The target is L-2-amino-thiazoline-4-carboxylic acid hydrolase from Eubacteriales.

Target sequence: MSEKKYTEEELTTAIRGAIGDRATWFYLLLKAVKEEGIDPDKIAKKAITAYGKIKSKNFKDVNGANDFATQLVGGVTKCAFGAEIAAVGDKKSELKFSHCALVEAWKQLGCSKDEIVELCRMANYGDFGIASSFDGIELDFPKMLSKGDECCHVIITKK

Starting minibinder sequence: MTLEELLNTEYSEQIIYMSVKLGLSDSKSGLLNPEEGVKDFFKVVRDIVKEYGLSKEEAIDLIFKFLIIIDIAKDEPLEEAVKKYNQ

Structure prediction before any mutation:
Amino acid sequence: MSEKKYTEEELTTAIRGAIGDRATWFYLLLKAVKEEGIDPDKIAKKAITAYGKIKSKNFKDVNGANDFATQLVGGVTKCAFGAEIAAVGDKKSELKFSHCALVEAWKQLGCSKDEIVELCRMANYGDFGIASSFDGIELDFPKMLSKGDECCHVIITKK
Amino acid sequence: MTLEELLNTEYSEQIIYMSVKLGLSDSKSGLLNPEEGVKDFFKVVRDIVKEYGLSKEEAIDLIFKFLIIIDIAKDEPLEEAVKKYNQ
Repeated sequence: MSEKKYTEEELTTAIRGAIGDRATWFYLLLKAVKEEGIDPDKIAKKAITAYGKIKSKNFKDVNGANDFATQLVGGVTKCAFGAEIAAVGDKKSELKFSHCALVEAWKQLGCSKDEIVELCRMANYGDFGIASSFDGIELDFPKMLSKGDECCHVIITKK
Repeated sequence: MTLEELLNTEYSEQIIYMSVKLGLSDSKSGLLNPEEGVKDFFKVVRDIVKEYGLSKEEAIDLIFKFLIIIDIAKDEPLEEAVKKYNQ
């Protein structure tokens, strides 16, 4: 028996709020690290790639690009990012995300366009960390909300 | 200094408390104070540098990783999450 019921909209808002809080501390800490003369990319790359590899353990039976794509957008990711499968195939699949709570939080914090692009690049070590756990899976991002595009467009291939 | 060693110091509780200010937990409104959380972060960095002789970069790397583990371990013991993260 559930303890409390939420509408999908209420759940989406709550999850996006939590992602926005993560975006805020990510920015503030990495900015302060840079001000201390330490390369923030070096710090983020190690930690966020490892985080992605941990998340990959929730993926099951990844044999084709379609298996990766459907599991990447499963669960809360679908709500939080407004994710949809644009094309499905075992050699190539495509996803589109209409919302990124990270980017929205960085905009609200007053980050410059260049800062948002760089923060998104570092946060993206997570997705590449997931992909690195599966032989032959490669990711490409021809469109990114952080760069001002209308969506994040993810192309997943399996070689 | 390893993440397992850090977990067993008084600093682990300080970092967990800092994580509430930074927004890593589902804490209610009024506890979120990310700028104070950043100040706490660098206070712990300085204390660890002084007490354990790490470089500033080593301490920052260690504490940042510990914060990531706290985010991962929301529903499991930190000791198990530390092991998983280091694989």

All structures and binding outcomes below are model predictions, not measurements.

The first mutant of the binder, F41R/K84E, has far lower predicted affinity than its parent, the starting design. In the parent, F41 rests against target L29, while K84 only grazes target K57. The mutant cannot be placed reliably on the target. A charge beside nonpolar L29 is the likelier cause, though the two mutations are not separated.

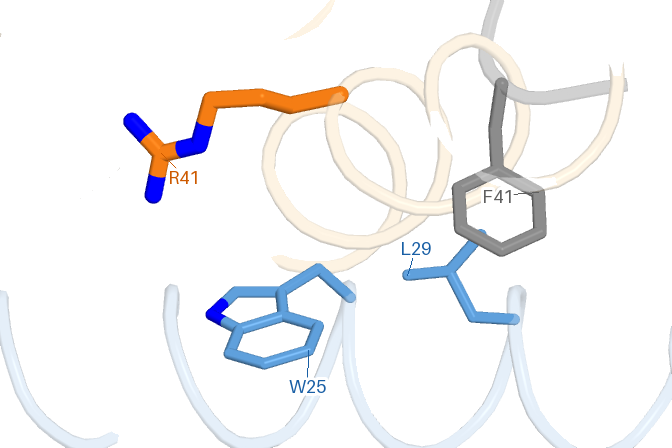
F41R overlaid on the parent's pose near target W25 and L29, with the old side chain gray, the new one orange and target residues blue. Throughout, dashed lines are the polar contacts of just the one model drawn; a bond that most other predictions lack is treated as absent in the text.

With I60P/D71E, predicted binding is also much weaker, and the binding mode is uncertain. Both parent residues lie in helix 4, where I60 touches target I43 and D71 forms a salt bridge with target R22. Glutamate keeps the charge, so suspicion falls mainly on proline, which disrupts helices.

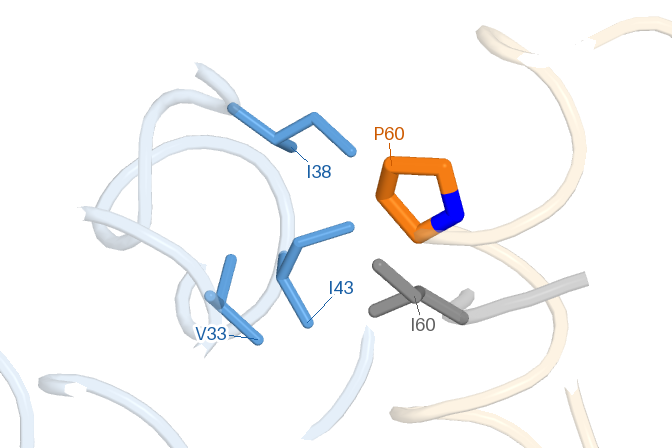
I60P overlaid on the parent's pose near target V33, I38 and I43.

L22M, in helix 2, ranks far lower. Methionine meets target W25 just as leucine does, and binder F42 even gains contact with target L29. The contacts do not explain the loss.

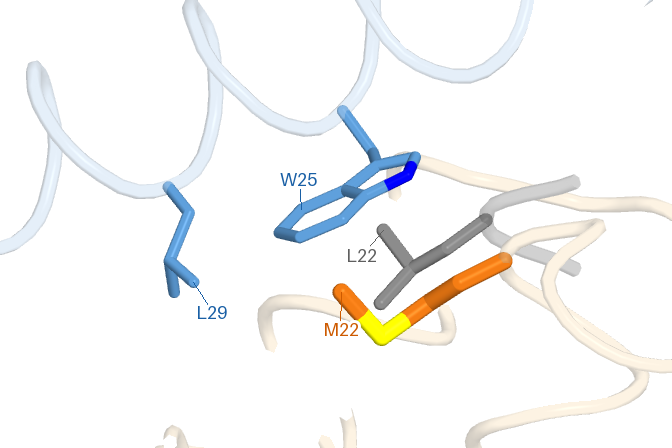
L22M with target W25 and L29.

L22I/K65R leaves predicted affinity essentially unchanged, and the parent is kept. Isoleucine preserves the contact with target W25. In helix 4, arginine still touches target A47 but brings its positive charge close to target K46, and binder V38 loses target L29. The mutations may each be neutral or may offset one another.

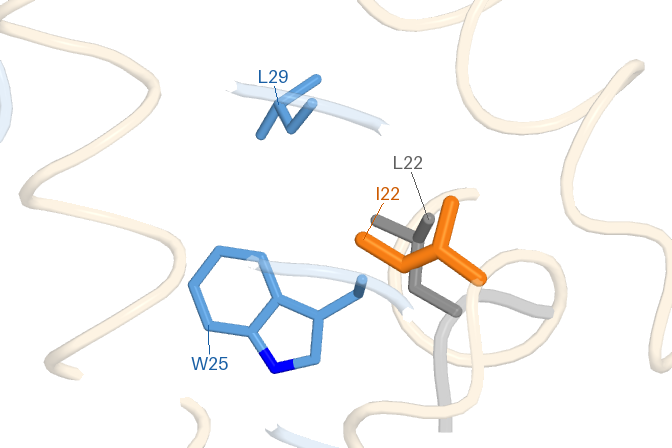
L22I with target W25 and L29.

Predicted affinity decreases with F41L/I60A. Leucine fails to hold F41's contact with target L29, and alanine only brushes target I38 and I43, where isoleucine lay firmly against I43. A new salt bridge from binder R46 to target E36 apparently cannot make up for the thinner hydrophobic packing.

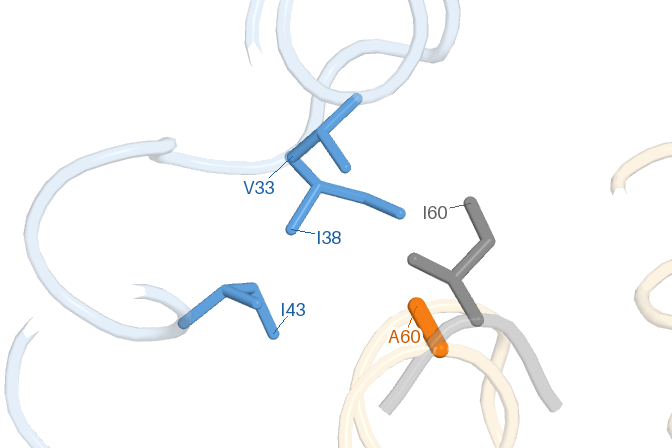
I60A with target V33, I38 and I43.

K56E/F64L ranks far below the parent and has no reliable bound structure. Both sites are in helix 4. K56 normally pairs with target E36, which glutamate would repel. F64 fills a hydrophobic patch made of target W25, F26, L29, L30, I43 and A47, which leucine may cover less well. Either change could be responsible.

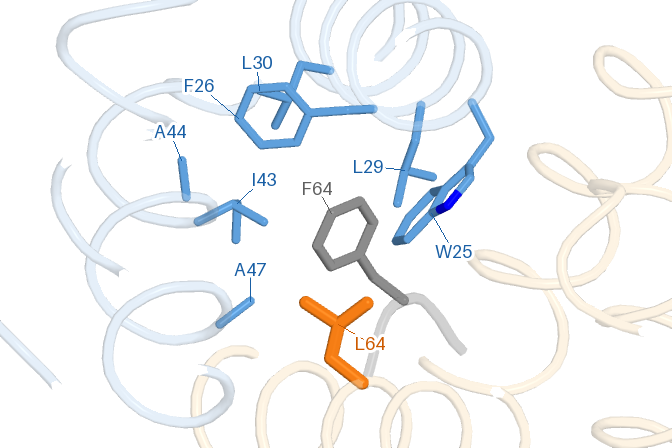
F64L with target W25, F26, L29, L30, I43 and A47.

For L22D, predicted binding is far weaker, and the model finds no dependable placement. Leucine's contact with target W25 is nonpolar, and a carboxylate probably pays heavily for shedding water against that ring.

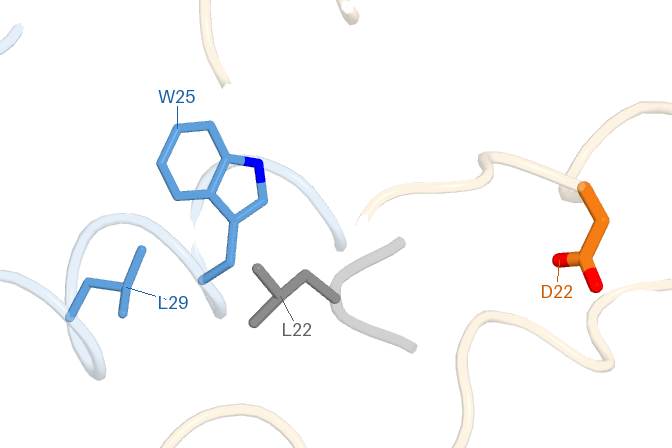
L22D overlaid on the parent's pose near target W25 and L29.

L22F increases predicted affinity and becomes the parent. Phenylalanine keeps the contact with target W25, and binder L67 now reaches the same tryptophan. An aromatic ring plausibly offers the indole a broader face than leucine, isoleucine or methionine can.

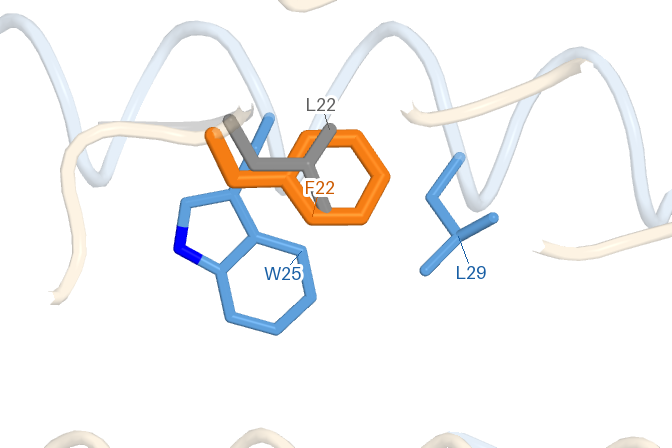
L22F with target W25 and L29.

Predicted affinity falls sharply with F41N/F64W, whose bound position is unresolved. Asparagine puts a polar group where F41 covers target L29, and tryptophan may be too bulky for the patch that F64 occupies between target W25 and I43. Their separate effects are unknown.

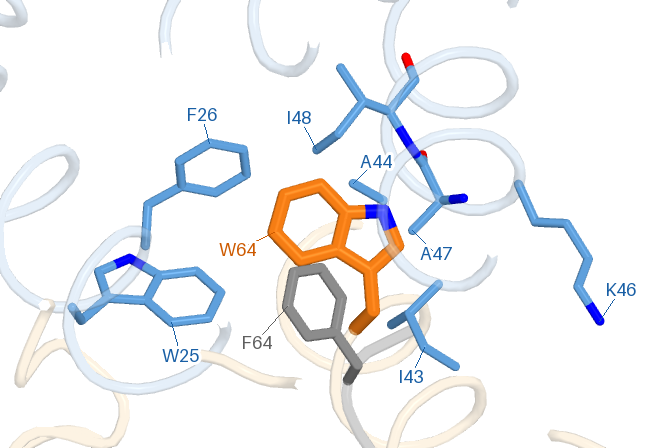
F64W overlaid on the parent's pose near target W25, F26, I43 and A47.

F42L, in helix 3, ranks about level with the parent and is not retained. Leucine keeps target A32 and E36 but loses V33, which binder F41 picks up. Other contacts shift both ways: binder F22 gains target L29, for example, while binder V38 loses it. Such redistribution may explain why the ring is dispensable here.

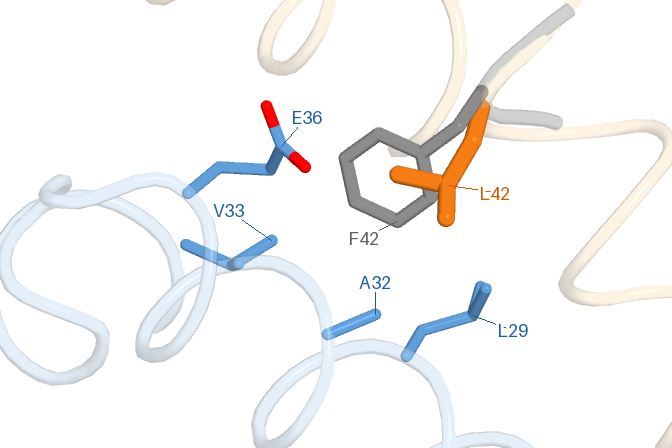
F42L with target L29, A32, V33 and E36.

F22L/D71N gives much lower predicted affinity. Leucine still touches target W25, but binder L67 no longer does. Neutral asparagine gives up the salt bridge to target R22, and binder D61 loses its own with target K46. Reverting position 22 undoes the earlier gain, and the size of the drop suggests that the charge at 71 matters too.

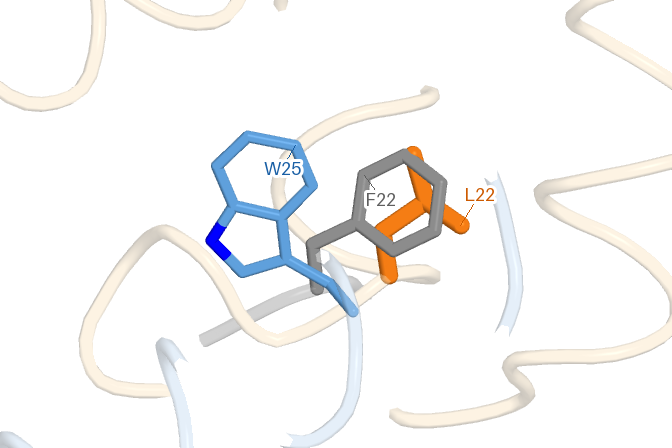
F22L with target W25.

With L67Y/I68L, predicted binding weakens greatly and no trustworthy complex emerges. In the parent, these helix 4 neighbors both touch target W25, and I68 also meets target Y51. A larger ring at 67 or different branching at 68 could spoil that fit.

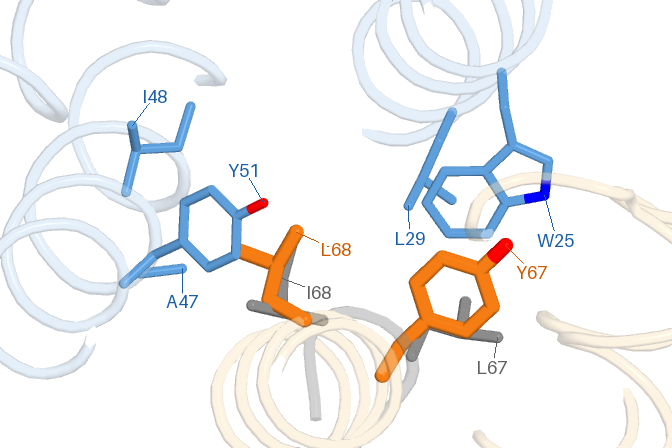
L67Y/I68L with target W25, L29, A47 and Y51.

F41M ranks far lower. Methionine still reaches target L29, but binder L24 loses target W25, and binder F64 loses target F26 and L30. New contacts, including a salt bridge from binder E57 to target K46, do not appear to compensate. The F41 ring in helix 3 may brace the surrounding packing, which would fit the lower ranking of every mutant that replaces it.

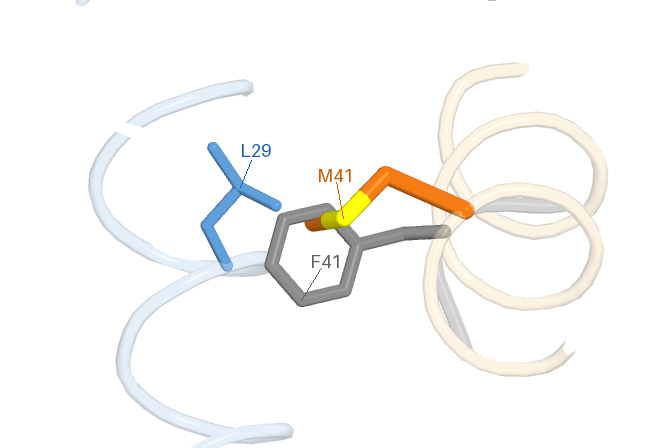
F41M with target L29.

Predicted affinity is higher with I68V, which is carried forward. Valine retains isoleucine's contacts with target W25 and Y51, while binder I60 gains target V33 and binder D61 gains target I43. Removing a methyl group while keeping the beta branch may let helix 4 settle closer.

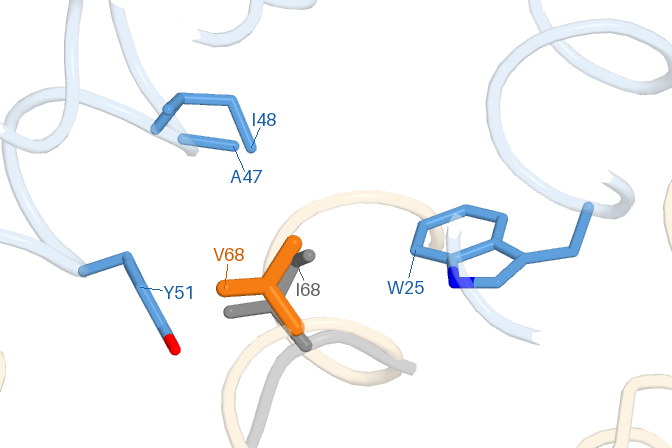
I68V with target W25, A47, I48 and Y51.

K65Y lowers predicted affinity sharply and leaves the binding mode in doubt. The parent's lysine lies along target K46 and A47. A rigid ring may not fit where a flexible chain does, although no reliable structure confirms this.

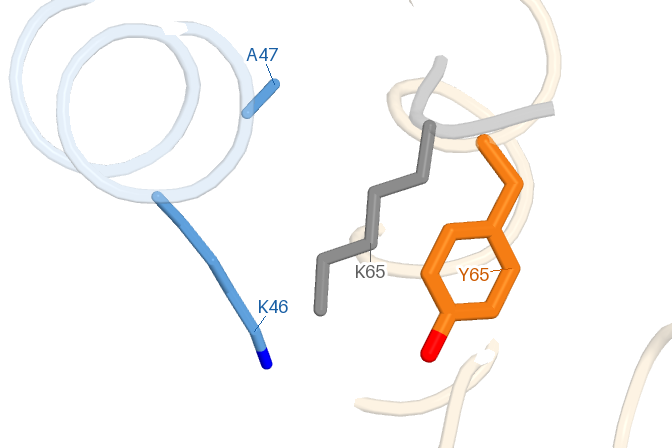
K65Y with target K46 and A47.

F64M/I72A ranks higher and becomes the parent. Methionine keeps target W25, L29, I43 and A47 but gives up F26 and L30. At 72, alanine keeps target Y51 and I54 and adds K55. Binder K65 and V68 now reach target A50, and binder D71 reaches target Y51, although the recent gains at I60 and D61 disappear. The slimmer side chains may seat this end of helix 4 more closely, but neither can be credited alone.

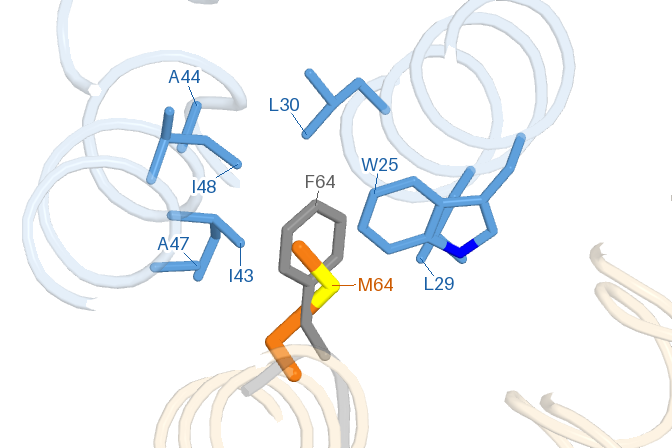
F64M with target W25, L29, L30, I43 and A47.

The best design therefore carries L22F/F64M/I68V/I72A. Its modelled interface is confident, and its predicted affinity is far higher than that of the starting design.

Final sequence: MTLEELLNTEYSEQIIYMSVKFGLSDSKSGLLNPEEGVKDFFKVVRDIVKEYGLSKEEAIDLIMKFLVIIDAAKDEPLEEAVKKYNQ

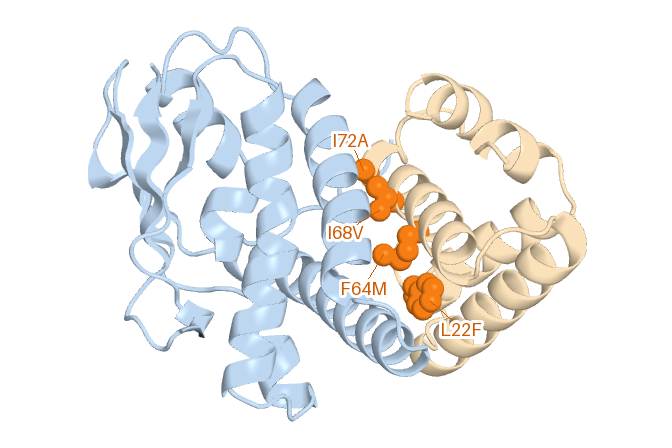
The final complex, with the target pale blue, the binder pale orange and the side chains that differ from the start as orange spheres.

Against this target, the predictions favor a hydrophobic interface with aromatic rings at binder position 22, facing target W25, and position 41, facing target L29. Binder position 42 accepts phenylalanine or leucine beside target A32. Along helix 4, they favor keeping I60 against target I43 and using modest nonpolar side chains further on: valine at 68 near target Y51, and methionine at 64, in the central patch, together with alanine at 72.

Around this core, the best design pairs binder K56, E57, D61 and D71 with target E36, K42, K46 and R22, respectively, although no single mutation tests these salt bridges. The predictions disfavor aspartate at 22, methionine at 22 or 41, and tyrosine at 65. On the weaker evidence of double mutants, they also argue against polar residues at 41, proline in helix 4, extra bulk at 64 or 67, and reversing the charge at 56 or removing it at 71.